Q: The target is a putative membrane protein from Acidobacteriaceae: MKSEKLGGRRAAVMAAALACGSLLQAAPQASEADQAFVAKVSQGGLYEVEAGKVAAMRATMPVVKNFGILESHDHTGVNSNLKRIATMTGVTIAPGLNAEFSERLAKLKAVPAAQFDDYYVGDMKQIHNKDEGLFKQEAQEGSEPYKQFAHQTAVLVNAHLGWLNTL

The starting minibinder is: MLTRKQKKRLRKAFRLLLRVADEEGKDFSEVGWDGKPSAAVRLLLEHDPPGFRRILRRYVRRRARR

Backbone model:
């Protein structure tokens, strides 16, 4: 009788599936705070990379150009680390800028040459002040993979802000 | 254009500023920012971006291990 053999096989398969399922549940999960953090800083980080590329091309003062290159390079690394951690914890990151940051980038690109350096530096100060708060909060309140990442990134963001204040 | 010797001295000055921040338990944004930023830091970023970045990365890694 097929159903009796199937019942015995289903019991064995269920036992094996439970054992396999238990072993497959090792992946950590992001908290609600971690998910909110990822949503906020991933978009800002994408913008900072693109804005840095714009500054590398358009800034007139050599120190502002070189800060833009530094920004783009450093935040590319930050974004890559965030993506790795998000993948490990089951959090999806949007691959591109949302509408808000797309508009912000368009505004930056439209700034006249004579005003670009001051505008870019001011824009970067604003986003770095916001980011420093977000990373410091997550460094204290986040889960372990996010906590360590946020601690390291807060130090970097603070260092960037310090140099922005010299420009 | 700065000479190799001048760049070496700027790198040393930058490392010393970062060490002072560490010794005072202060964030880097708090050291030397009394509206008079260190010329050494600005000049190093302007004239030796790779050297600037290496020193920054080492500082960040060191701070993050705490």
């Amino acid at each position: 009788m097929k159903s009796e053999k199937l019942g015995g096989r289903r019991a064995a398969v269920m036992a094996a599936a439970l054992a396999c399922g238990s072993l497959l549940q090792a992946a950590p999960q992001a908290s609600e705070a971690d998910q909110a953090f990822v949503a906020k800083v991933s978009q800002g980080g994408l913008y900072e990379v693109e804005a840095g590329k714009v500054a590398a091309m358009r800034a007139t003062m050599p120190v502002v150009k070189n800060f833009g290159i530094l920004e783009s390079h450093d935040h590319t690394g930050v974004n890559s680390n965030l993506k790795r951690i998000a993948t490990m914890t089951g959090v999806t990151i949007a691959p591109g800028l949302n509408a808000e940051f797309s508009e912000r980038l368009a505004k930056l690109k439209a700034v006249p040459a004579a005003q670009f350096d001051d505008y870019y530096v001011g824009d970067m100060k604003q986003i770095h002040n916001k980011d420093e708060g977000l990373f410091k909060q997550e460094a204290q309140e986040g889960s372990e993979p996010y906590k360590q990442f946020a601690h390291q990134t807060a130090v970097l963001v603070n260092a960037h802000l310090g140099w922005l204040n010299t420009l | 254009m700065l000479t190799r010797k001048q760049k070496k001295r700027l790198r040393k000055a930058f490392r010393l500023l970062l060490r002072v921040a560490d010794e005072e338990g202060k964030d880097f944004s708090e050291v030397g920012w009394d509206g008079k930023p260190s010329a050494a830091v600005r000049l190093l970023l302007e004239h030796d971006p790779p050297g600037f970045r290496r020193i920054l990365r080492r500082y960040v890694r060191r701070r993050a291990r705490r």

A: All structures and binding effects here are computed predictions that would need experimental confirmation.

Q: Does F52Y raise, lower or preserve binding to the target?

A: It lowers predicted binding. Binder Phe52, in helix 3, rests against the target's Leu70 and Trp163, while the tyrosine variant has no reliable pose. Its added hydroxyl may be poorly tolerated against those hydrophobic side chains.

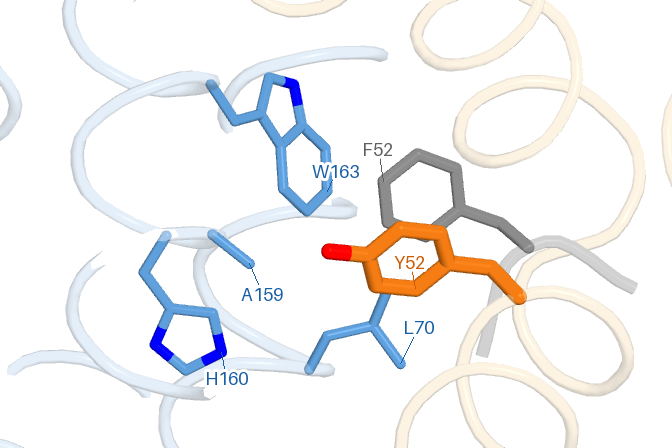
F52Y beside target Leu70 and Trp163, with the old side chain gray, the new one orange and target residues blue. Dashes in these pictures mark polar contacts in a single prediction; the description keeps to bonds found in a majority of the models.

Q: Could L56Y boost binding?

A: No, predicted binding drops. Binder Leu56, in helix 3, only grazes target Leu70, Asp74, Ala159, His160 and Trp163. The variant cannot be placed confidently, so those loose contacts may not mean there is room for a ring.

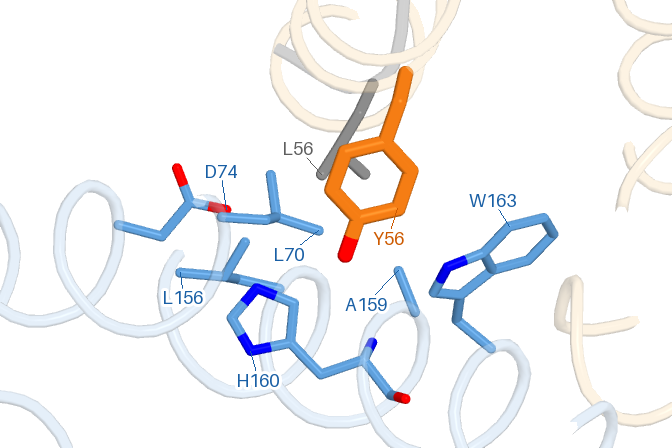
L56Y among target Leu70, Asp74, Ala159 and His160.

Q: Does the S38A variant bind better or worse than the starting design?

A: Better; predicted binding improves, and S38A is carried forward. Binder Ser38, in helix 2, has no steady target contact, whereas alanine brushes target Thr166. That contact is light, so alanine's stronger preference for helices may also contribute.

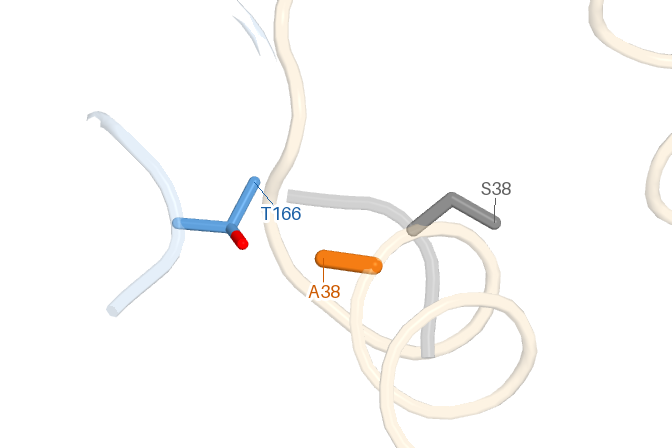
S38A next to target Thr166.

Q: Would adding V60K give me a better binder than I have now?

A: No, a far worse one is predicted. Binder Val60, in helix 3, sits against target Val155 and Leu156. With lysine, no dependable pose emerges, plausibly because a long, charged side chain suits this nonpolar patch poorly.

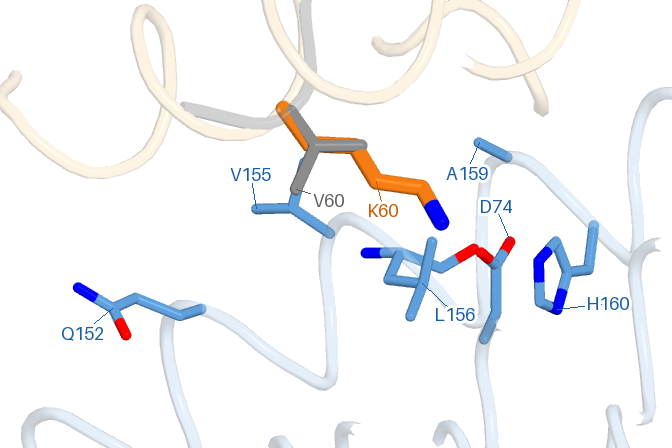
V60K laid onto the earlier design's pose, near target Val155 and Leu156.

Q: Does S29T impair binding?

A: Yes, predicted binding is severely impaired. Binder Ser29, in a loop, hydrogen-bonds to target Asn158 through both backbone and side chain. Threonine keeps a hydroxyl, yet the variant's placement is uncertain. Its extra methyl may disturb the geometry those bonds need.

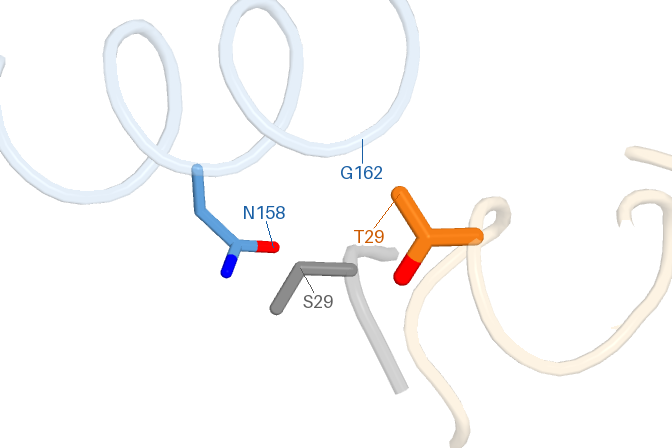
S29T beside target Asn158 and Gly162.

Q: Which direction does affinity move with F28Y?

A: Sharply downward, in the prediction. Phe28, in the same binder loop, lies against target Ala159, Gly162 and Trp163, and its backbone bonds to Asn158. The tyrosine variant lacks a convincing pose, suggesting that this snug site cannot accommodate a hydroxyl.

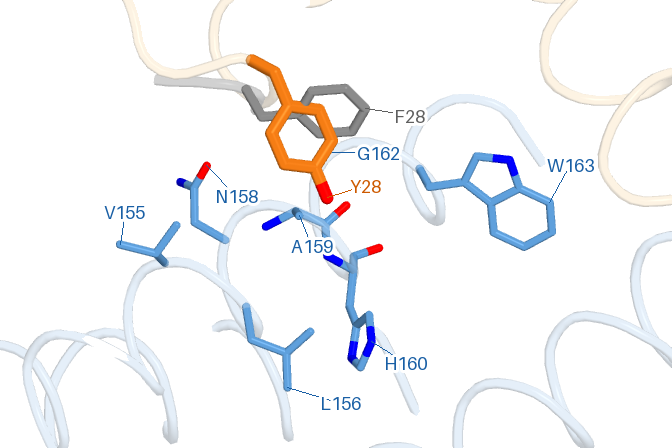
F28Y overlaid on the earlier design's pose, with target Ala159, Gly162 and Trp163.

Q: With Ala38 now in the binder, does F52Y raise, lower or preserve binding?

A: It again lowers predicted binding. Phenylalanine still meets target Leu70 and Trp163, and tyrosine again leaves the pose unresolved. The hydroxyl seems unwelcome in either background.

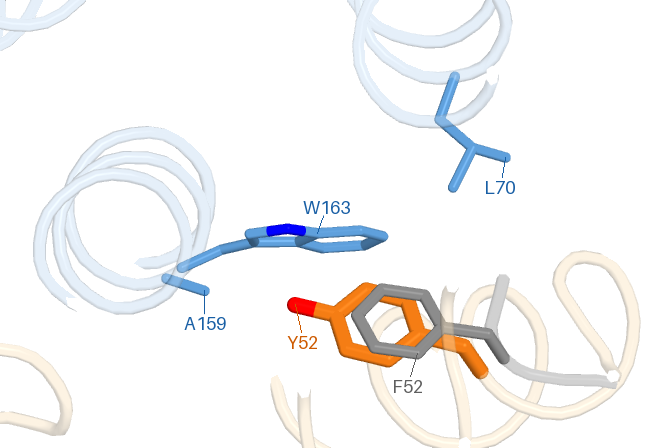
F52Y near target Leu70, Ala159 and Trp163.

Q: Could L56S strengthen binding?

A: No, it is expected to weaken it. In the best design so far, binder Leu56 contacts target Ala159, while the serine variant has no trustworthy pose. Since tyrosine also fares worse, a medium-sized nonpolar side chain appears to fit here.

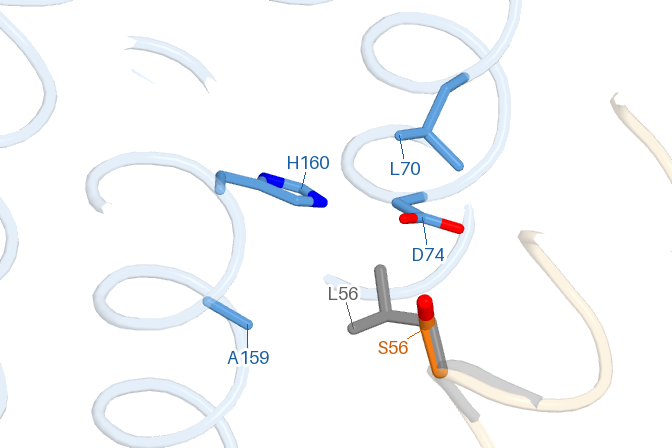
L56S laid onto the earlier design's pose, near target Leu70 and Ala159.

Q: I'm deciding whether to order R53F. Does it bind better or worse than the best design so far?

A: Neither; predicted binding is about the same, so arginine stays. Binder Arg53, in helix 3, leans on target Leu70 and His73. Phenylalanine keeps Leu70 and trades His73 for Ile69, while binder Leu56 gains contact with target Trp163. These exchanges may simply balance.

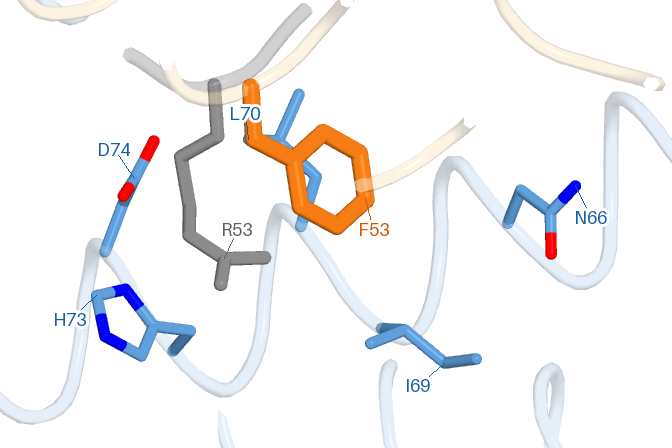
R53F beside target Ile69, Leu70 and His73.

Q: Would ordering F28E give me a better binder?

A: No, a worse one is predicted. Binder Phe28 covers target Ala159, Gly162 and Trp163, and glutamate yields no clear bound arrangement. Losing the ring and bringing a charge to this nonpolar surface probably both hurt.

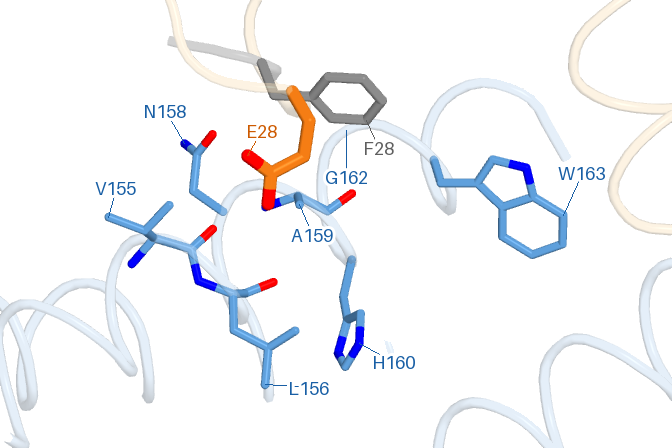
F28E overlaid on the earlier design's pose, with target Ala159, Gly162 and Trp163.

Q: Does L45E impair binding?

A: Yes, modelled binding is impaired. Binder Leu45, in helix 2, touches target Val63, Asn66, Phe67 and Trp163, with a backbone hydrogen bond to Asn66. The glutamate variant cannot be positioned reliably, perhaps because burying a carboxylate among mostly hydrophobic neighbours is costly.

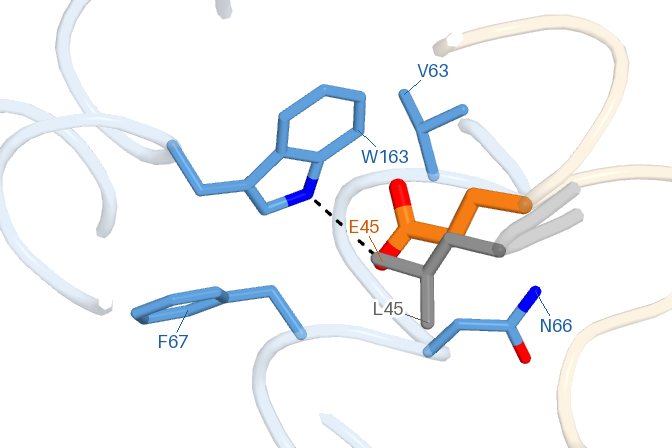
L45E among target Val63, Asn66, Phe67 and Trp163.

Q: Which way does affinity move with R53T?

A: Predicted affinity stays about level, and arginine is kept. Threonine holds on to target Leu70 but not His73. Binder Ser29 gains contact with target Leu161, while binder Phe28 loses target Trp163 and binder Glu46 loses its backbone bond to target Asn66. Position 53 seems tolerant, with every side chain tried reaching Leu70.

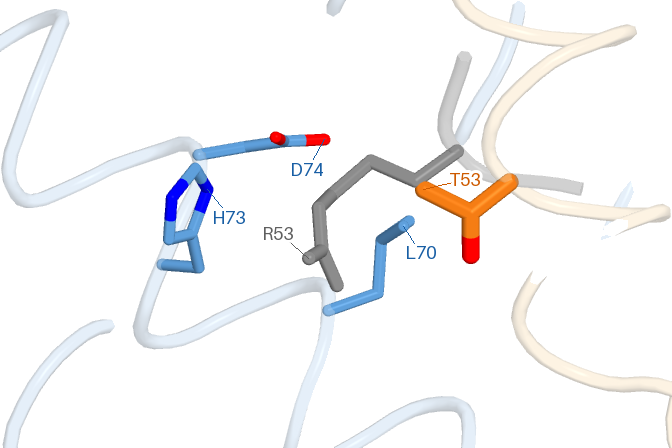
R53T beside target Leu70 and His73.

Q: Does E46K raise, lower or preserve binding?

A: It lowers computed binding. At this site in binder helix 2, both glutamate and lysine touch target Pro62 and make a backbone hydrogen bond to Asn66. The contacts don't explain the drop, though the charge reversal may matter.

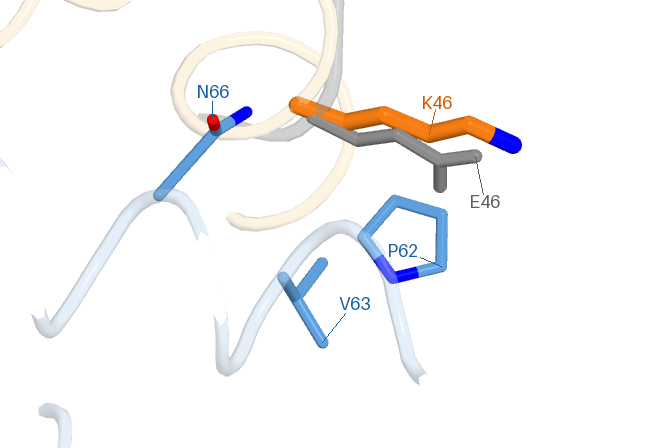
E46K near target Pro62, Val63 and Asn66.

Q: Could L45A boost binding?

A: Yes, a large boost is predicted, and L45A is carried forward. Alanine gives up leucine's packing against target Val63, Asn66 and Phe67 but keeps Trp163 and the backbone bond to Asn66. Binder Ser29 gains contact with target Leu161 and a backbone bond to Asn165, and binder Val41 reaches target Thr166, although binder Glu46 loses its bond to target Asn66. The smaller side chain may let the binder settle more closely elsewhere.

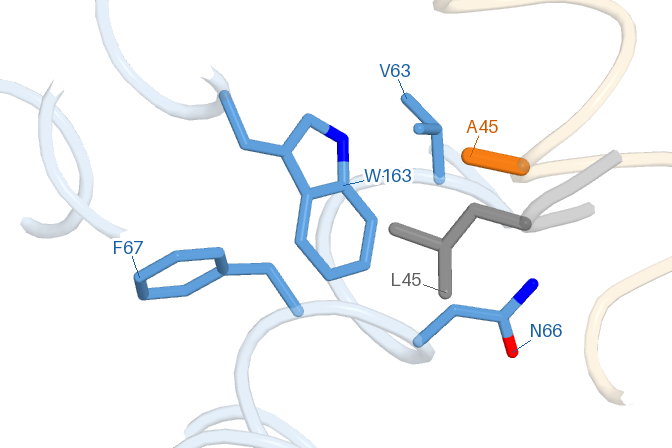
L45A among target Val63, Asn66, Phe67 and Trp163.

Q: Does the P49L variant bind better or worse than the best design so far?

A: Better; predicted binding improves, and P49L is kept. Binder Pro49, in helix 3, only skims target Asn66, whereas leucine packs against it. Binder Glu46 regains its bond to target Asn66 and touches Val63, and binder Arg53 hydrogen-bonds to target His73. The salt bridge from binder Asp27 to target Lys136 is lost. Leucine's longer reach and less constrained backbone may both help.

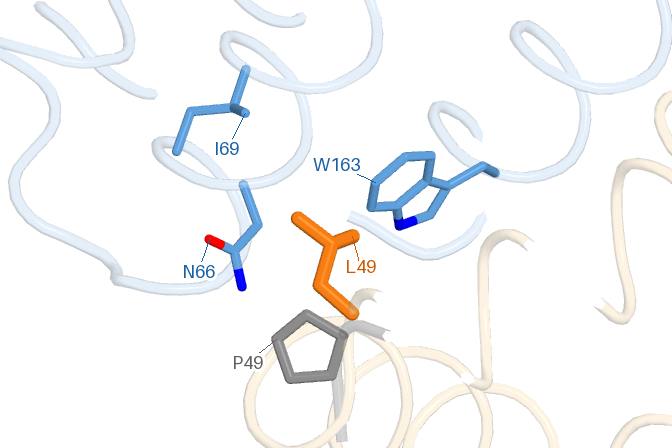
P49L beside target Asn66, Ile69 and Trp163.

Q: Would R42L give me a better binder than I have now?

A: No, a worse one is expected. Binder Arg42, in helix 2, contacts target Thr166 and Leu167 and hydrogen-bonds to the Thr166 backbone. Leucine keeps the packing but cannot make that bond, which may account for the decline. Meanwhile, binder Leu49 gains target Trp163 and binder Glu46 loses target Val63.

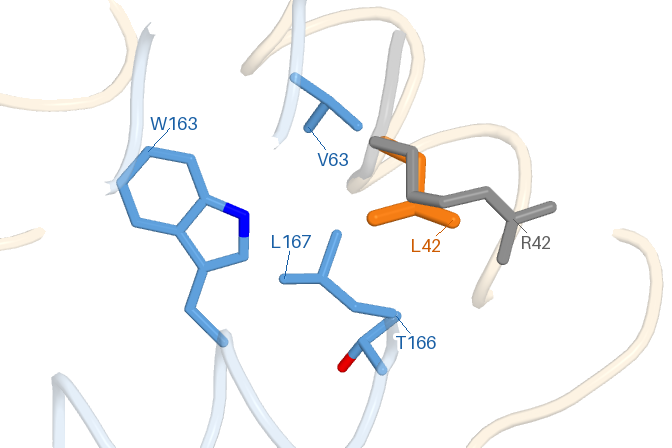
R42L next to target Thr166 and Leu167.

Q: Does F28V impair binding?

A: Yes, predicted binding falls steeply. Valine retains the backbone bond to target Asn158 and contact with Ala159, but falls short of Gly162 and Trp163. Binder Ser29 also loses its bond to target Asn165. Gains elsewhere, including the salt bridge from binder Asp27 to target Lys136, do not compensate. Taken with tyrosine and glutamate, this suggests a need for a large, wholly nonpolar side chain.

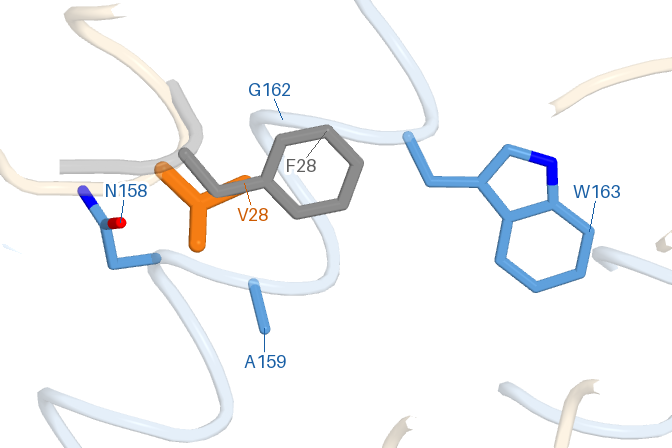
F28V beside target Asn158, Ala159, Gly162 and Trp163.

Q: Which direction does affinity move with A45I?

A: Far downward, as modelled. Like alanine, isoleucine touches target Trp163 and bonds to Asn66 through its backbone. Binder Trp33 gains target Thr166, and binder Glu46 loses its bond to target Asn66, but L45A loses that bond too, so the contacts explain little. As leucine and glutamate also trail alanine, bulk is the likelier problem.

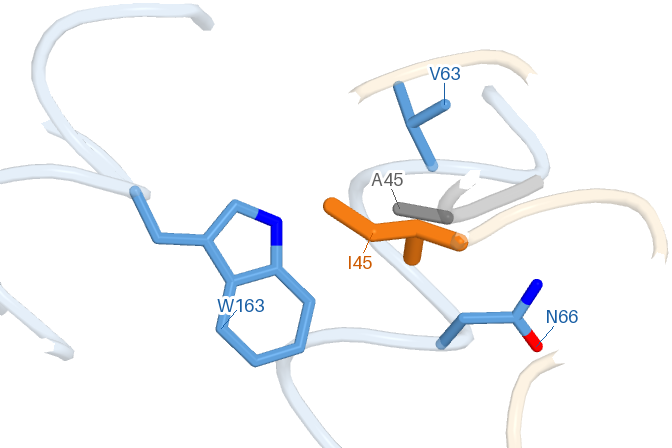
A45I near target Val63, Asn66 and Trp163.

Q: Which design is best overall?

A: The one carrying S38A, L45A and P49L, which has a confidently modelled interface and is predicted to bind far better than the start: MLTRKQKKRLRKAFRLLLRVADEEGKDFSEVGWDGKPAAAVRLLAEHDLPGFRRILRRYVRRRARR

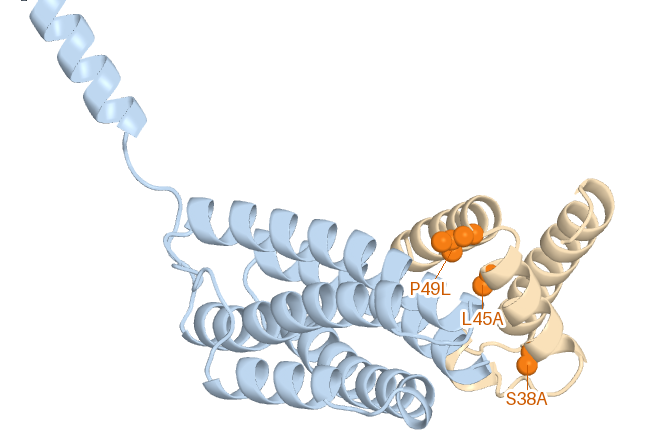
The whole final complex, with the target pale blue, the binder pale orange and side chains that differ from the start as orange spheres.

Q: What does this target want from a binder?

A: The predictions favor closely fitted nonpolar side chains along the target helix running through Val155 to Thr166. Binder Phe28 and Phe52 meet target Trp163, binder Leu56 meets target Ala159, and binder Val60 meets target Val155 and Leu156. They also favor keeping the hydrogen bonds from binder Ser29 to target Asn158 and Asn165, and from binder Arg42 to target Thr166.

Elsewhere on the binder, they prefer alanine at 38 and especially 45, leucine over proline at 49, and glutamate over lysine at 46, while 53 accepts varied side chains. They argue against tyrosine at 28, 52 or 56, charge at 28, 45 or 60, smaller residues at 28 or 56, and extra bulk at 29 or 45.